Editing a nanobody against a HicB-like antitoxin

The nanobody covered a patch of the target made up of one face of a helix, a short strand and the loops beside them, a surface mixing charged and polar side chains with exposed methionines. The target was a HicB-like antitoxin domain-containing protein from Secundilactobacillus, and the sequence used may represent just one domain of it. All structures and binding changes described here are computational predictions, not laboratory observations.

Target sequence: MAQRLVYPAIFDPTVMINRVQITVPDVPGVKVMGTTNEQAAQKAAEAVGKELVKSNDELPVPSTPGELKTKPGQTVSFIVLDLDEYRK

Starting nanobody: QVQLVESGGGLVQAGGSLRLSCTASGRTSSISDMAWFRQAPGKEREFLATVDFVLDITYYMDSVKGRFTISRDKGKNTVYLQMDSLKPEDTAVYYCTAYLDDPVSAEYWGQGTQVTVSS

The predicted pose of the binder on its target:
């Protein structure tokens, strides 16, 4: 059984033309830049997983999407990962 | 400033293979990913594949997945695109790109290398 985690993330296509930046406010230090939403989301999941396994601290509690502050052009979607994939 | 030089293009028969190389020079320590694009005559530029230097993961568009392989030479600022099972519709100019996030976010492009696949 996987340890499935879901975190809301901000997708920002306005930082650079033909790129998408993803930040994950509940997991500080996660900022990735990708070429498509799908590829950027894959990078964000990898970054979250690698960040969260660095310590034995309690996992951050996910915000609700409405709690995230966004700017014009930004959207909120979810990053989904299996944390057990990063513990090995 | 970063400079990118592609090489390895050429003429090949359908079903054949080519290996493209892209070497980055200049202020390369800040490169966070490199990618391959292509542009066929009369078409928009198409993203193909990327490798992330920080996360060490790769991603492929469906149009090339299973036929193309992106890799990097650690210790050199070089990425490769191994292209197998080539089709005439792969005919295009192939471009290498690099994304940097220091001191400011920037994207650099090579001059391109022509790949022509004959039927």
């Amino acid at each position: 059984m996987a340890q499935r985690l879901v975190y809301p993330a901000i997708f920002d296509p306005t930082v650079m033309i033909n790129r998408v930046q993803i930040t994950v406010p509940d997991v500080p230090g996660v900022k990735v830049m990708g070429t498509t939403n799908e590829q950027a989301a894959q990078k964000a999941a990898e970054a979250v997983g690698k960040e969260l396994v660095k310590s034995n601290d309690e996992l951050p509690v996910p915000s609700t999407p409405g709690e995230l502050k966004t700017k014009p052009g930004q959207t909120v979607s979810f990053i989904v990962l299996d944390l057990d994939e990063y513990r090995k | 400033q970063v400079q990118l030089v592609e090489s390895g293009g050429g003429l090949v028969q359908a079903g054949g293979s080519l290996r493209l190389s892209c070497t980055a020079s200049g202020r390369t320590s800040s490169i966070s990913d490199m990618a391959w694009f292509r542009q066929a005559p009369g078409k928009e530029r198409e993203f193909l594949a990327t490798v992330d230097f920080v996360l060490d993961i790769t991603y492929y568009m469906d149009s090339v997945k299973g036929r193309f392989t992106i890799s990097r030479d650690k210790g050199k600022n070089t990425v490769y695109l191994q292209m197998d099972s080539l089709k005439p519709e792969d005919t295009a100019v192939y471009y290498c790109t690099a994304y940097l996030d220091d001191p400011v976010s920037a994207e650099y492009w090579g001059q391109g290398t022509q790949v022509t696949v004959s039927s």

Residues are numbered sequentially along each chain, not by an antibody scheme. In the starting model, the binder's CDR2 lay along the target helix that carries E38, Q39, Q42, K43 and E46. CDR1 and CDR3 reached the target's loop residue R19, with CDR3 also meeting M16 and M33, while framework residue F47 rested on the target's T35 and T36. Each candidate was made from the best design so far, called the current lead, and compared with it.

The first candidate, T58→N + Y99→F + E107→Q, scored far below the starting design. In the lead, T58 of CDR2 had a backbone hydrogen bond with the target's Q42. In CDR3, Y99 lay against the target's M16, R19 and M33, and E107 formed a salt bridge with R19. The edits changed a branched side chain to an amide, removed a ring hydroxyl and neutralized a charge. The candidate could not be placed reliably on the target, so its contacts were unknown and no single edit could be blamed.

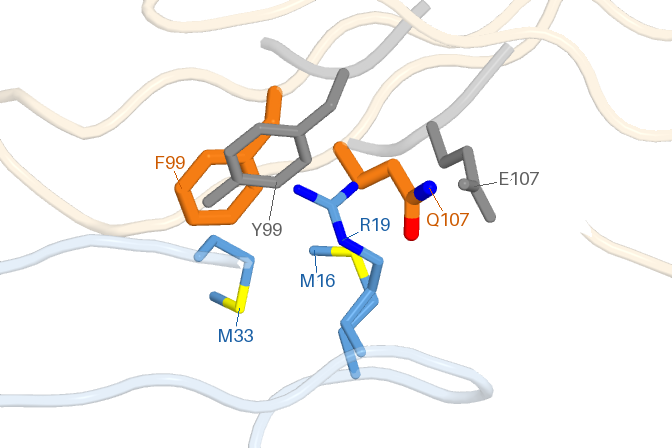
Y99→F and E107→Q beside the target's M16, R19 and M33, with old side chains in gray, new ones in orange and target residues in blue. Dashes in these pictures mark polar contacts in a single prediction; the discussion ignores those that don't recur across predictions.

L55→P, in CDR2, had a strongly negative predicted effect. The leucine had rested against K43, E46 and A47 of the target helix, with a backbone hydrogen bond to K50. Proline has less reach, lacks a backbone NH and restricts the shape of a loop, any of which might have disturbed that fit. No dependable model of the complex emerged to tell these possibilities apart.

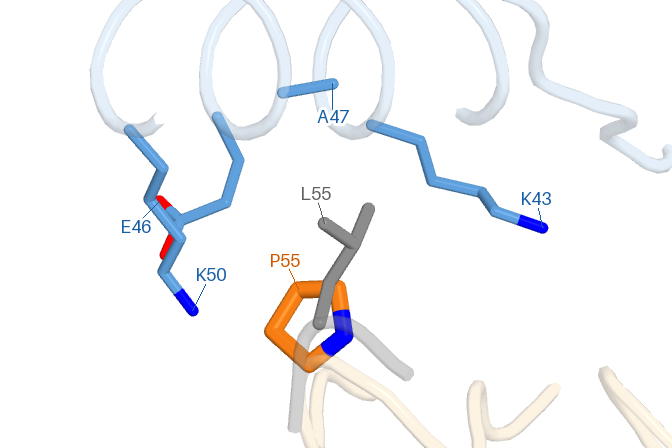
L55→P with the target's K43, E46, A47 and K50.

With I57→V, predicted affinity decreased. This CDR2 isoleucine had lain across the target's Q42, K43 and E46, long polar residues whose carbon stems offer some nonpolar surface. Valine is one carbon smaller and may have fitted less well in this arrangement, although its placement was too uncertain to show that.

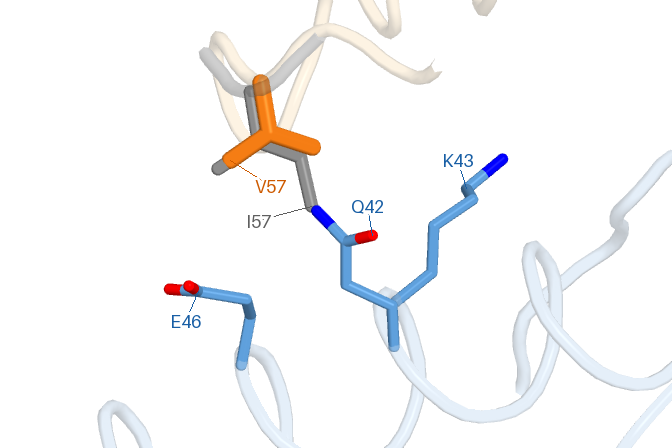
I57→V with the target's Q42, K43 and E46.

The candidate carrying D33→G was expected to be a much weaker binder. From CDR1, D33 had formed salt bridges with both R19 and K43, linking the target's loop and helix. Glycine offers no side chain to either and makes the backbone more flexible. The binding geometry was unresolved, but losing an acid between two positive charges is a plausible cause.

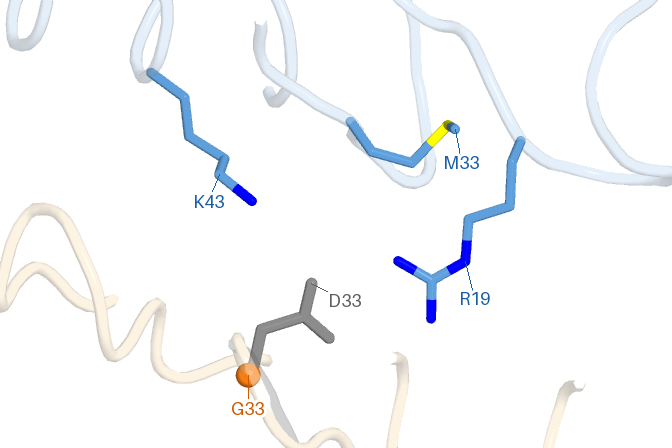
D33→G, with the variant overlaid on the earlier design's pose, near the target's R19, M33 and K43.

E107→I left predicted affinity essentially unchanged, and the starting design remained the lead. The glutamate's salt bridge with the target's R19 gave way to isoleucine packing against M16 and R19. Nonpolar contact may have made up for the lost charge pair, or the pair may have contributed little. Either way, similar-looking salt bridges need not matter equally: this one was replaceable in the model.

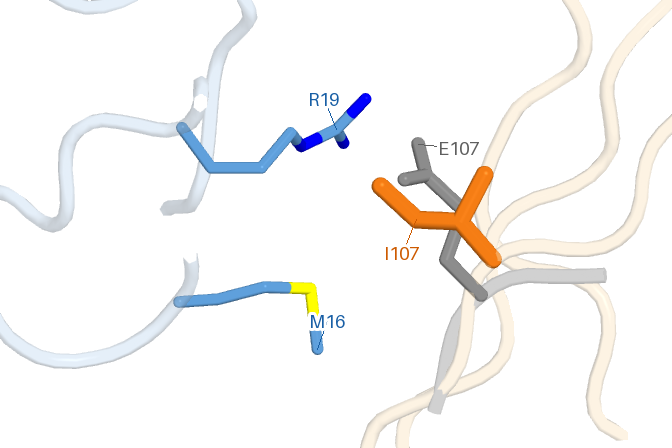
E107→I with the target's M16 and R19.

For D52→G, the predicted effect was sharply negative. D52, in CDR2, had both leaned on the target's K43 and paired with its charge. Glycine can do neither, and it may also have loosened the loop. With no trustworthy pose for the candidate, both explanations remained inferences.

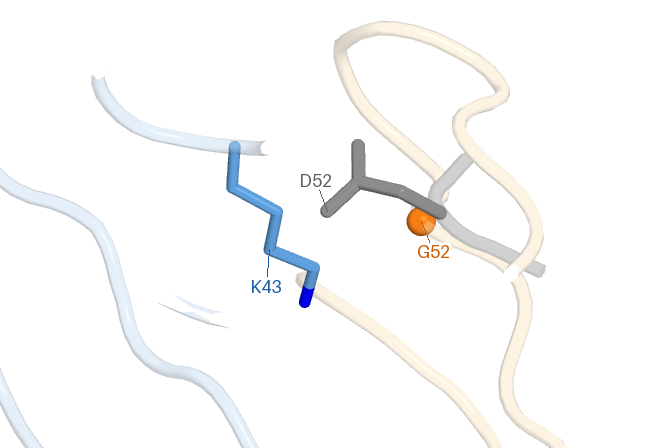
D52→G with the target's K43.

D52→N + Y99→K + D101→N scored far below the current lead. Before the edits, D52 paired with the target's K43, Y99 covered M16, R19 and M33, and D101 of CDR3 only grazed K31. Removing two acids and adding a lysine made the binder more positive opposite several basic target residues, and also took away an aromatic ring. That seems a poor chemical match, but the complex could not be modelled with confidence and the three effects were inseparable.

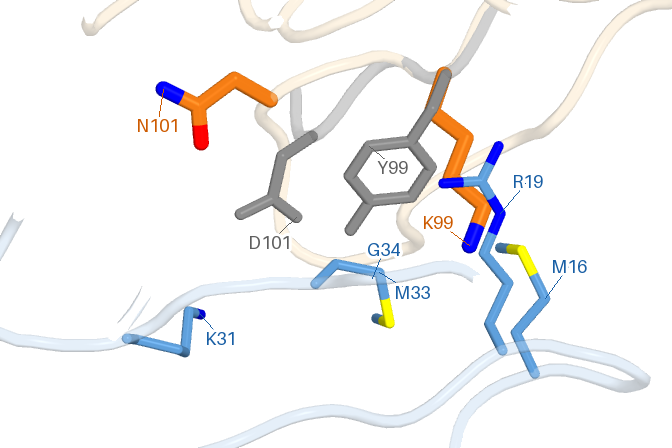
Y99→K and D101→N, overlaid on the earlier design's pose, with the target's M16, R19, K31, M33 and G34.

Predicted affinity decreased with I57→S + Y99→F + L100→E. Serine replaced the isoleucine lying on the target's Q42, K43 and E46, while phenylalanine kept a ring at the position facing M16, R19 and M33. L100, in CDR3, had made no consistent contact with the target, so a charge there might have acted through the shape of the loop. The candidate's position was uncertain, leaving the cause open.

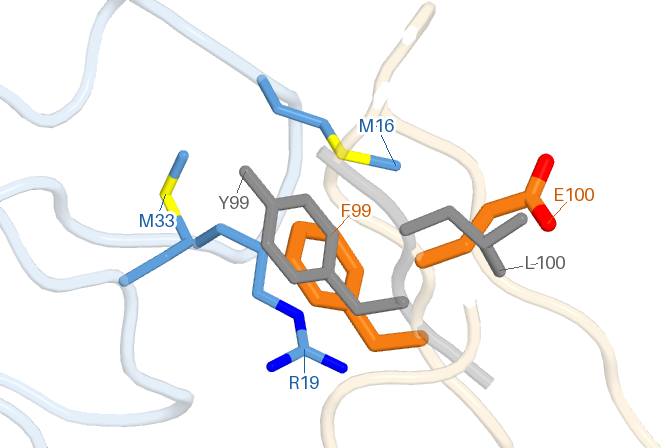
Y99→F and L100→E with the target's M16, R19 and M33.

L55→I + Y59→F + E107→S gave a candidate expected to bind far more weakly. Isoleucine moved the branch point of the side chain that had fitted against the target's K43, E46 and A47. Y59, in CDR2, had lain on E38 and Q39 and hydrogen-bonded to E38, and phenylalanine lacks its hydroxyl. Serine could not keep the salt bridge to R19. Since E107→I had given up that bridge harmlessly, the CDR2 edits were reasonable suspects, though there was no reliable pose and serine need not behave like isoleucine.

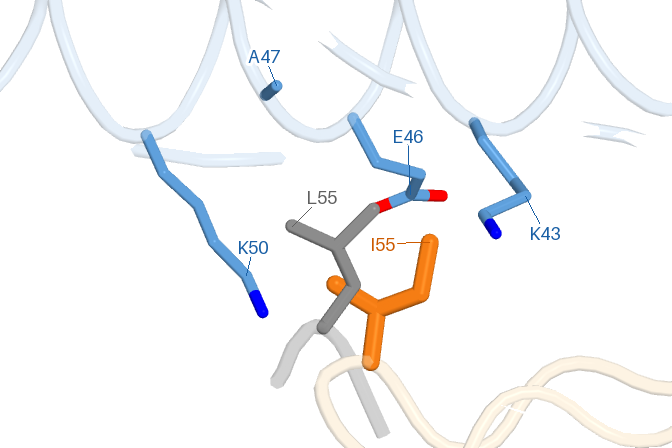
L55→I with the target's K43, E46, A47 and K50.

I57→K + Y99→F + D101→E scored above the starting design and became the current lead. Where D101 had only brushed the target's K31, the longer E101 formed a salt bridge with K43. F99 kept the contacts with M16, R19 and M33. K57 made only a glancing contact with Q42, so the earlier packing at this position was not indispensable.

The rest of the interface shifted too. The binder's D33 exchanged its salt bridge with K43 for a hydrogen bond to Q39, and D52 stopped packing against K43. In the binder, T50 also traded contact with the target's Q39 for a hydrogen bond to T35, and framework residue F37 met the target's N18. The new charge pair is an appealing explanation, but none of the three edits was tested alone. Y99→F had already appeared in two lower-scoring candidates, which shows how little a combination reveals about any one member.

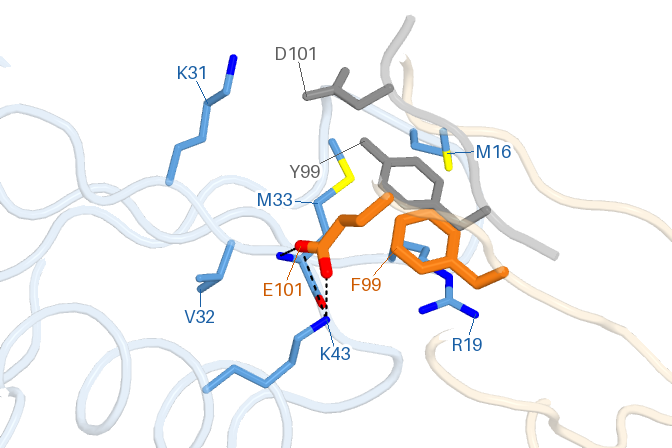
Y99→F and D101→E with the target's M16, R19, K31, V32, M33 and K43.

Adding S105→P increased predicted affinity, and this candidate took over as the current lead, carrying K57, F99 and E101 with it. The CDR3 serine had lightly touched the target's M16, and proline lightly touched both M16 and M33. Such faint contacts hardly explain the gain. Proline may have steadied CDR3 in a suitable shape while presenting a nonpolar edge to the methionines.

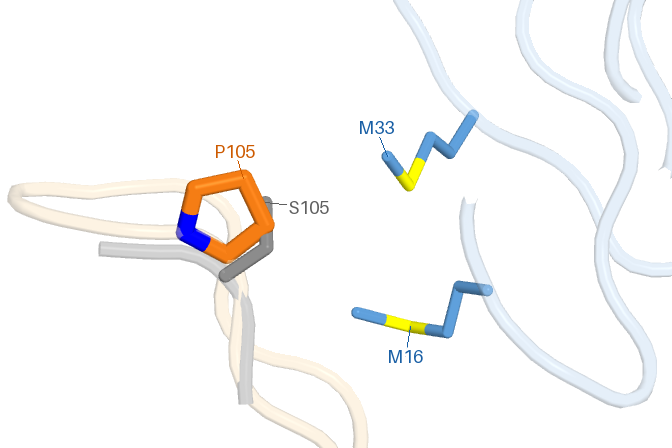
S105→P with the target's M16 and M33.

The predicted effect of D33→S + E101→R + P105→A was heavily negative. In the lead, D33 paired with the target's R19 and hydrogen-bonded to Q39, E101 paired with K43, and P105 skimmed the two methionines. The edits removed one acid, reversed the charge of another and released the proline's restraint. Repulsion between the new arginine and K43 could have contributed, but no convincing pose was found.

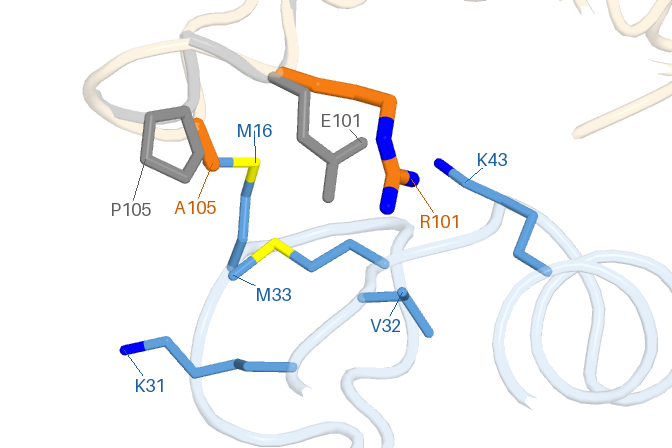
E101→R and P105→A, overlaid on the earlier design's pose, with the target's M16, K31, V32, M33 and K43.

T50→S + Y59→T + E101→L scored well below the current lead. T50 had touched and hydrogen-bonded to the target's T35, and serine kept its hydroxyl but lost its methyl group. Y59 by now spanned E38, Q39 and Q42, with a hydrogen bond to Q42, a reach threonine could hardly match. Leucine had no charge to offer K43. Any of these might have mattered, and the candidate's own contacts could not be established.

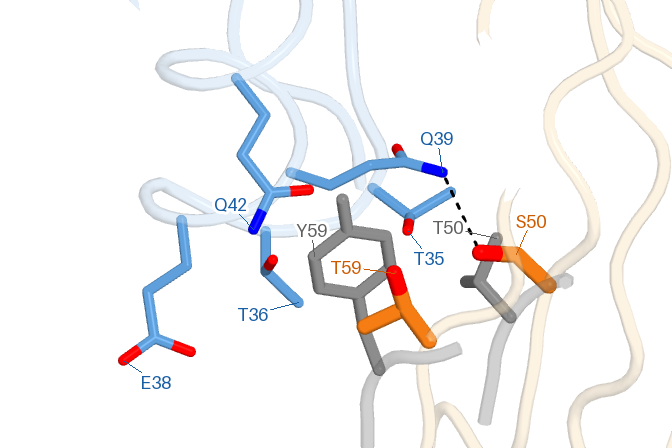
Y59→T and T50→S with the target's T35, T36, E38, Q39 and Q42.

With Y59→D + F99→Y + E101→Y, predicted affinity fell steeply. Aspartate replaced the ring on the helix and would bring a negative charge near the target's E38. Position 99 regained its hydroxyl beside M16, R19 and M33, and a bulky neutral residue replaced the acid paired with K43. Lost packing and poorer charge matching are both plausible, though the modelled placement was too doubtful to confirm either.

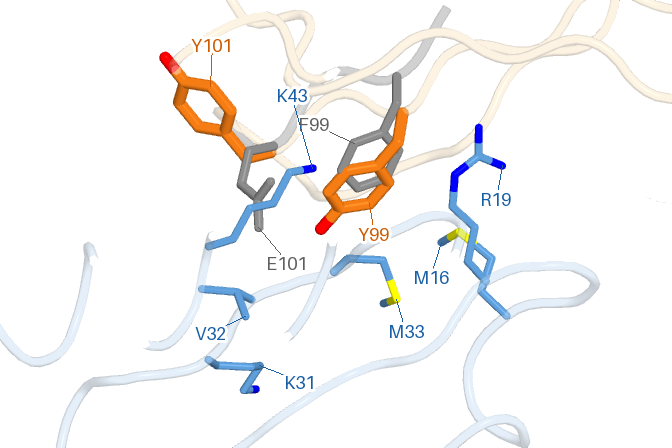
F99→Y and E101→Y with the target's M16, R19, K31, V32, M33 and K43.

A much weaker binder was expected from D52→N + Y59→S + E101→V. In the lead, D52 hydrogen-bonded to the target's Q39, which asparagine could in principle still do. Serine, however, could not cover E38, Q39 and Q42 as Y59 had, and valine could not form the salt bridge with K43. The pose was again unresolved. Because positions 59 and 101 changed together here and in the two preceding candidates, their separate importance remained unknown.

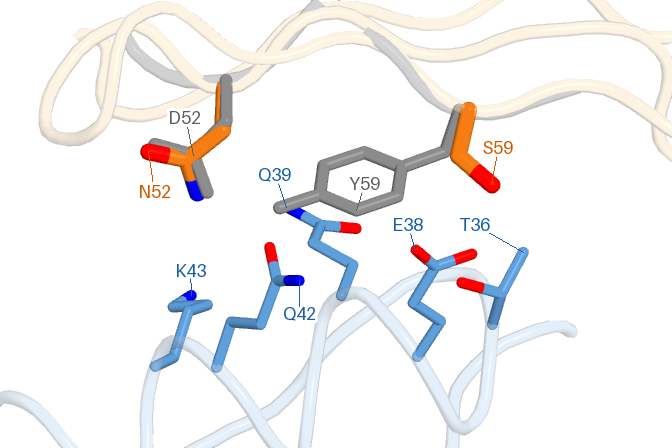
Y59→S and D52→N, overlaid on the earlier design's pose, with the target's T36, E38, Q39, Q42 and K43.

K57→A + F99→Y + E101→D brought a large decrease in predicted affinity. Alanine replaced a lysine that had scarcely touched the target's Q42, and the other two edits restored starting residues, facing the methionine patch at 99 and K43 at 101. Aspartate keeps the charge but is one carbon shorter, and it had not bridged to K43 in the starting model, so reach may have mattered. Without a credible pose, the other two edits could not be excluded.

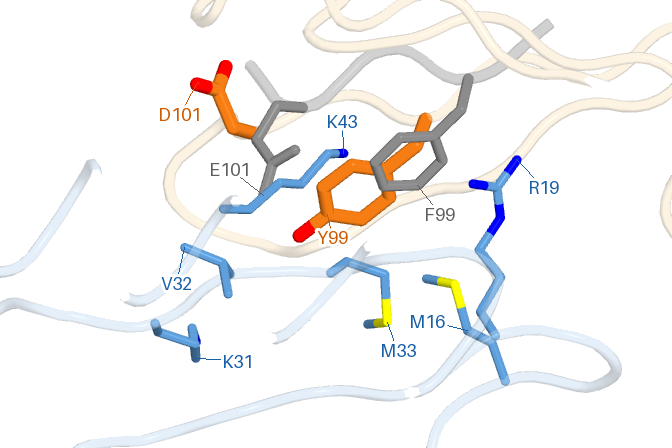
F99→Y and E101→D with the target's M16, R19, K31, V32, M33 and K43.

The best design overall carried I57→K + Y99→F + D101→E + S105→P. It was predicted to bind far more strongly than the starting nanobody, with moderate confidence in the modelled interface.

Final nanobody: QVQLVESGGGLVQAGGSLRLSCTASGRTSSISDMAWFRQAPGKEREFLATVDFVLDKTYYMDSVKGRFTISRDKGKNTVYLQMDSLKPEDTAVYYCTAFLEDPVPAEYWGQGTQVTVSS

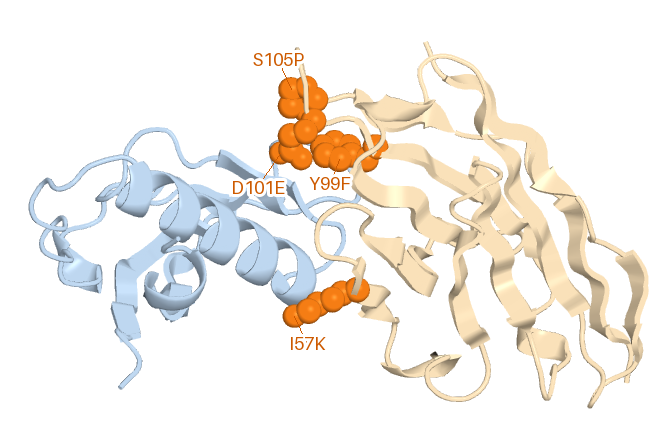
The whole final complex, with the target in pale blue, the binder in pale orange and the side chains that differ from the start as orange spheres.

Against this target, the predictions favored a binder that met the basic residues R19 and K43 with acids: aspartate at 33 for R19, and glutamate at 101 for K43, although the latter's benefit was never isolated. Along the target helix they favored aspartate at 52 by Q39, leucine at 55 against Q42, K43 and E46, and tyrosine at 59 across E38, Q39 and Q42, the last supported only by combined edits. They also favored an aromatic ring at 99, phenylalanine in the best design, over M16, R19 and M33, with proline nearby at 105. The binder's F37, F47 and T50 completed the modelled interface on the target's N18, T35 and T36.

Position 107 accepted either glutamate or isoleucine, and position 57 seemed to depend on its context, with valine disfavored alone but lysine present in the best design. The predictions argued most directly against glycine at 33 or 52 and proline at 55. More tentatively, they argued against losing the tyrosine at 59, shortening or neutralizing the acid at 101, or placing a positive charge at 99 or 101, opposite the target's own basic residues.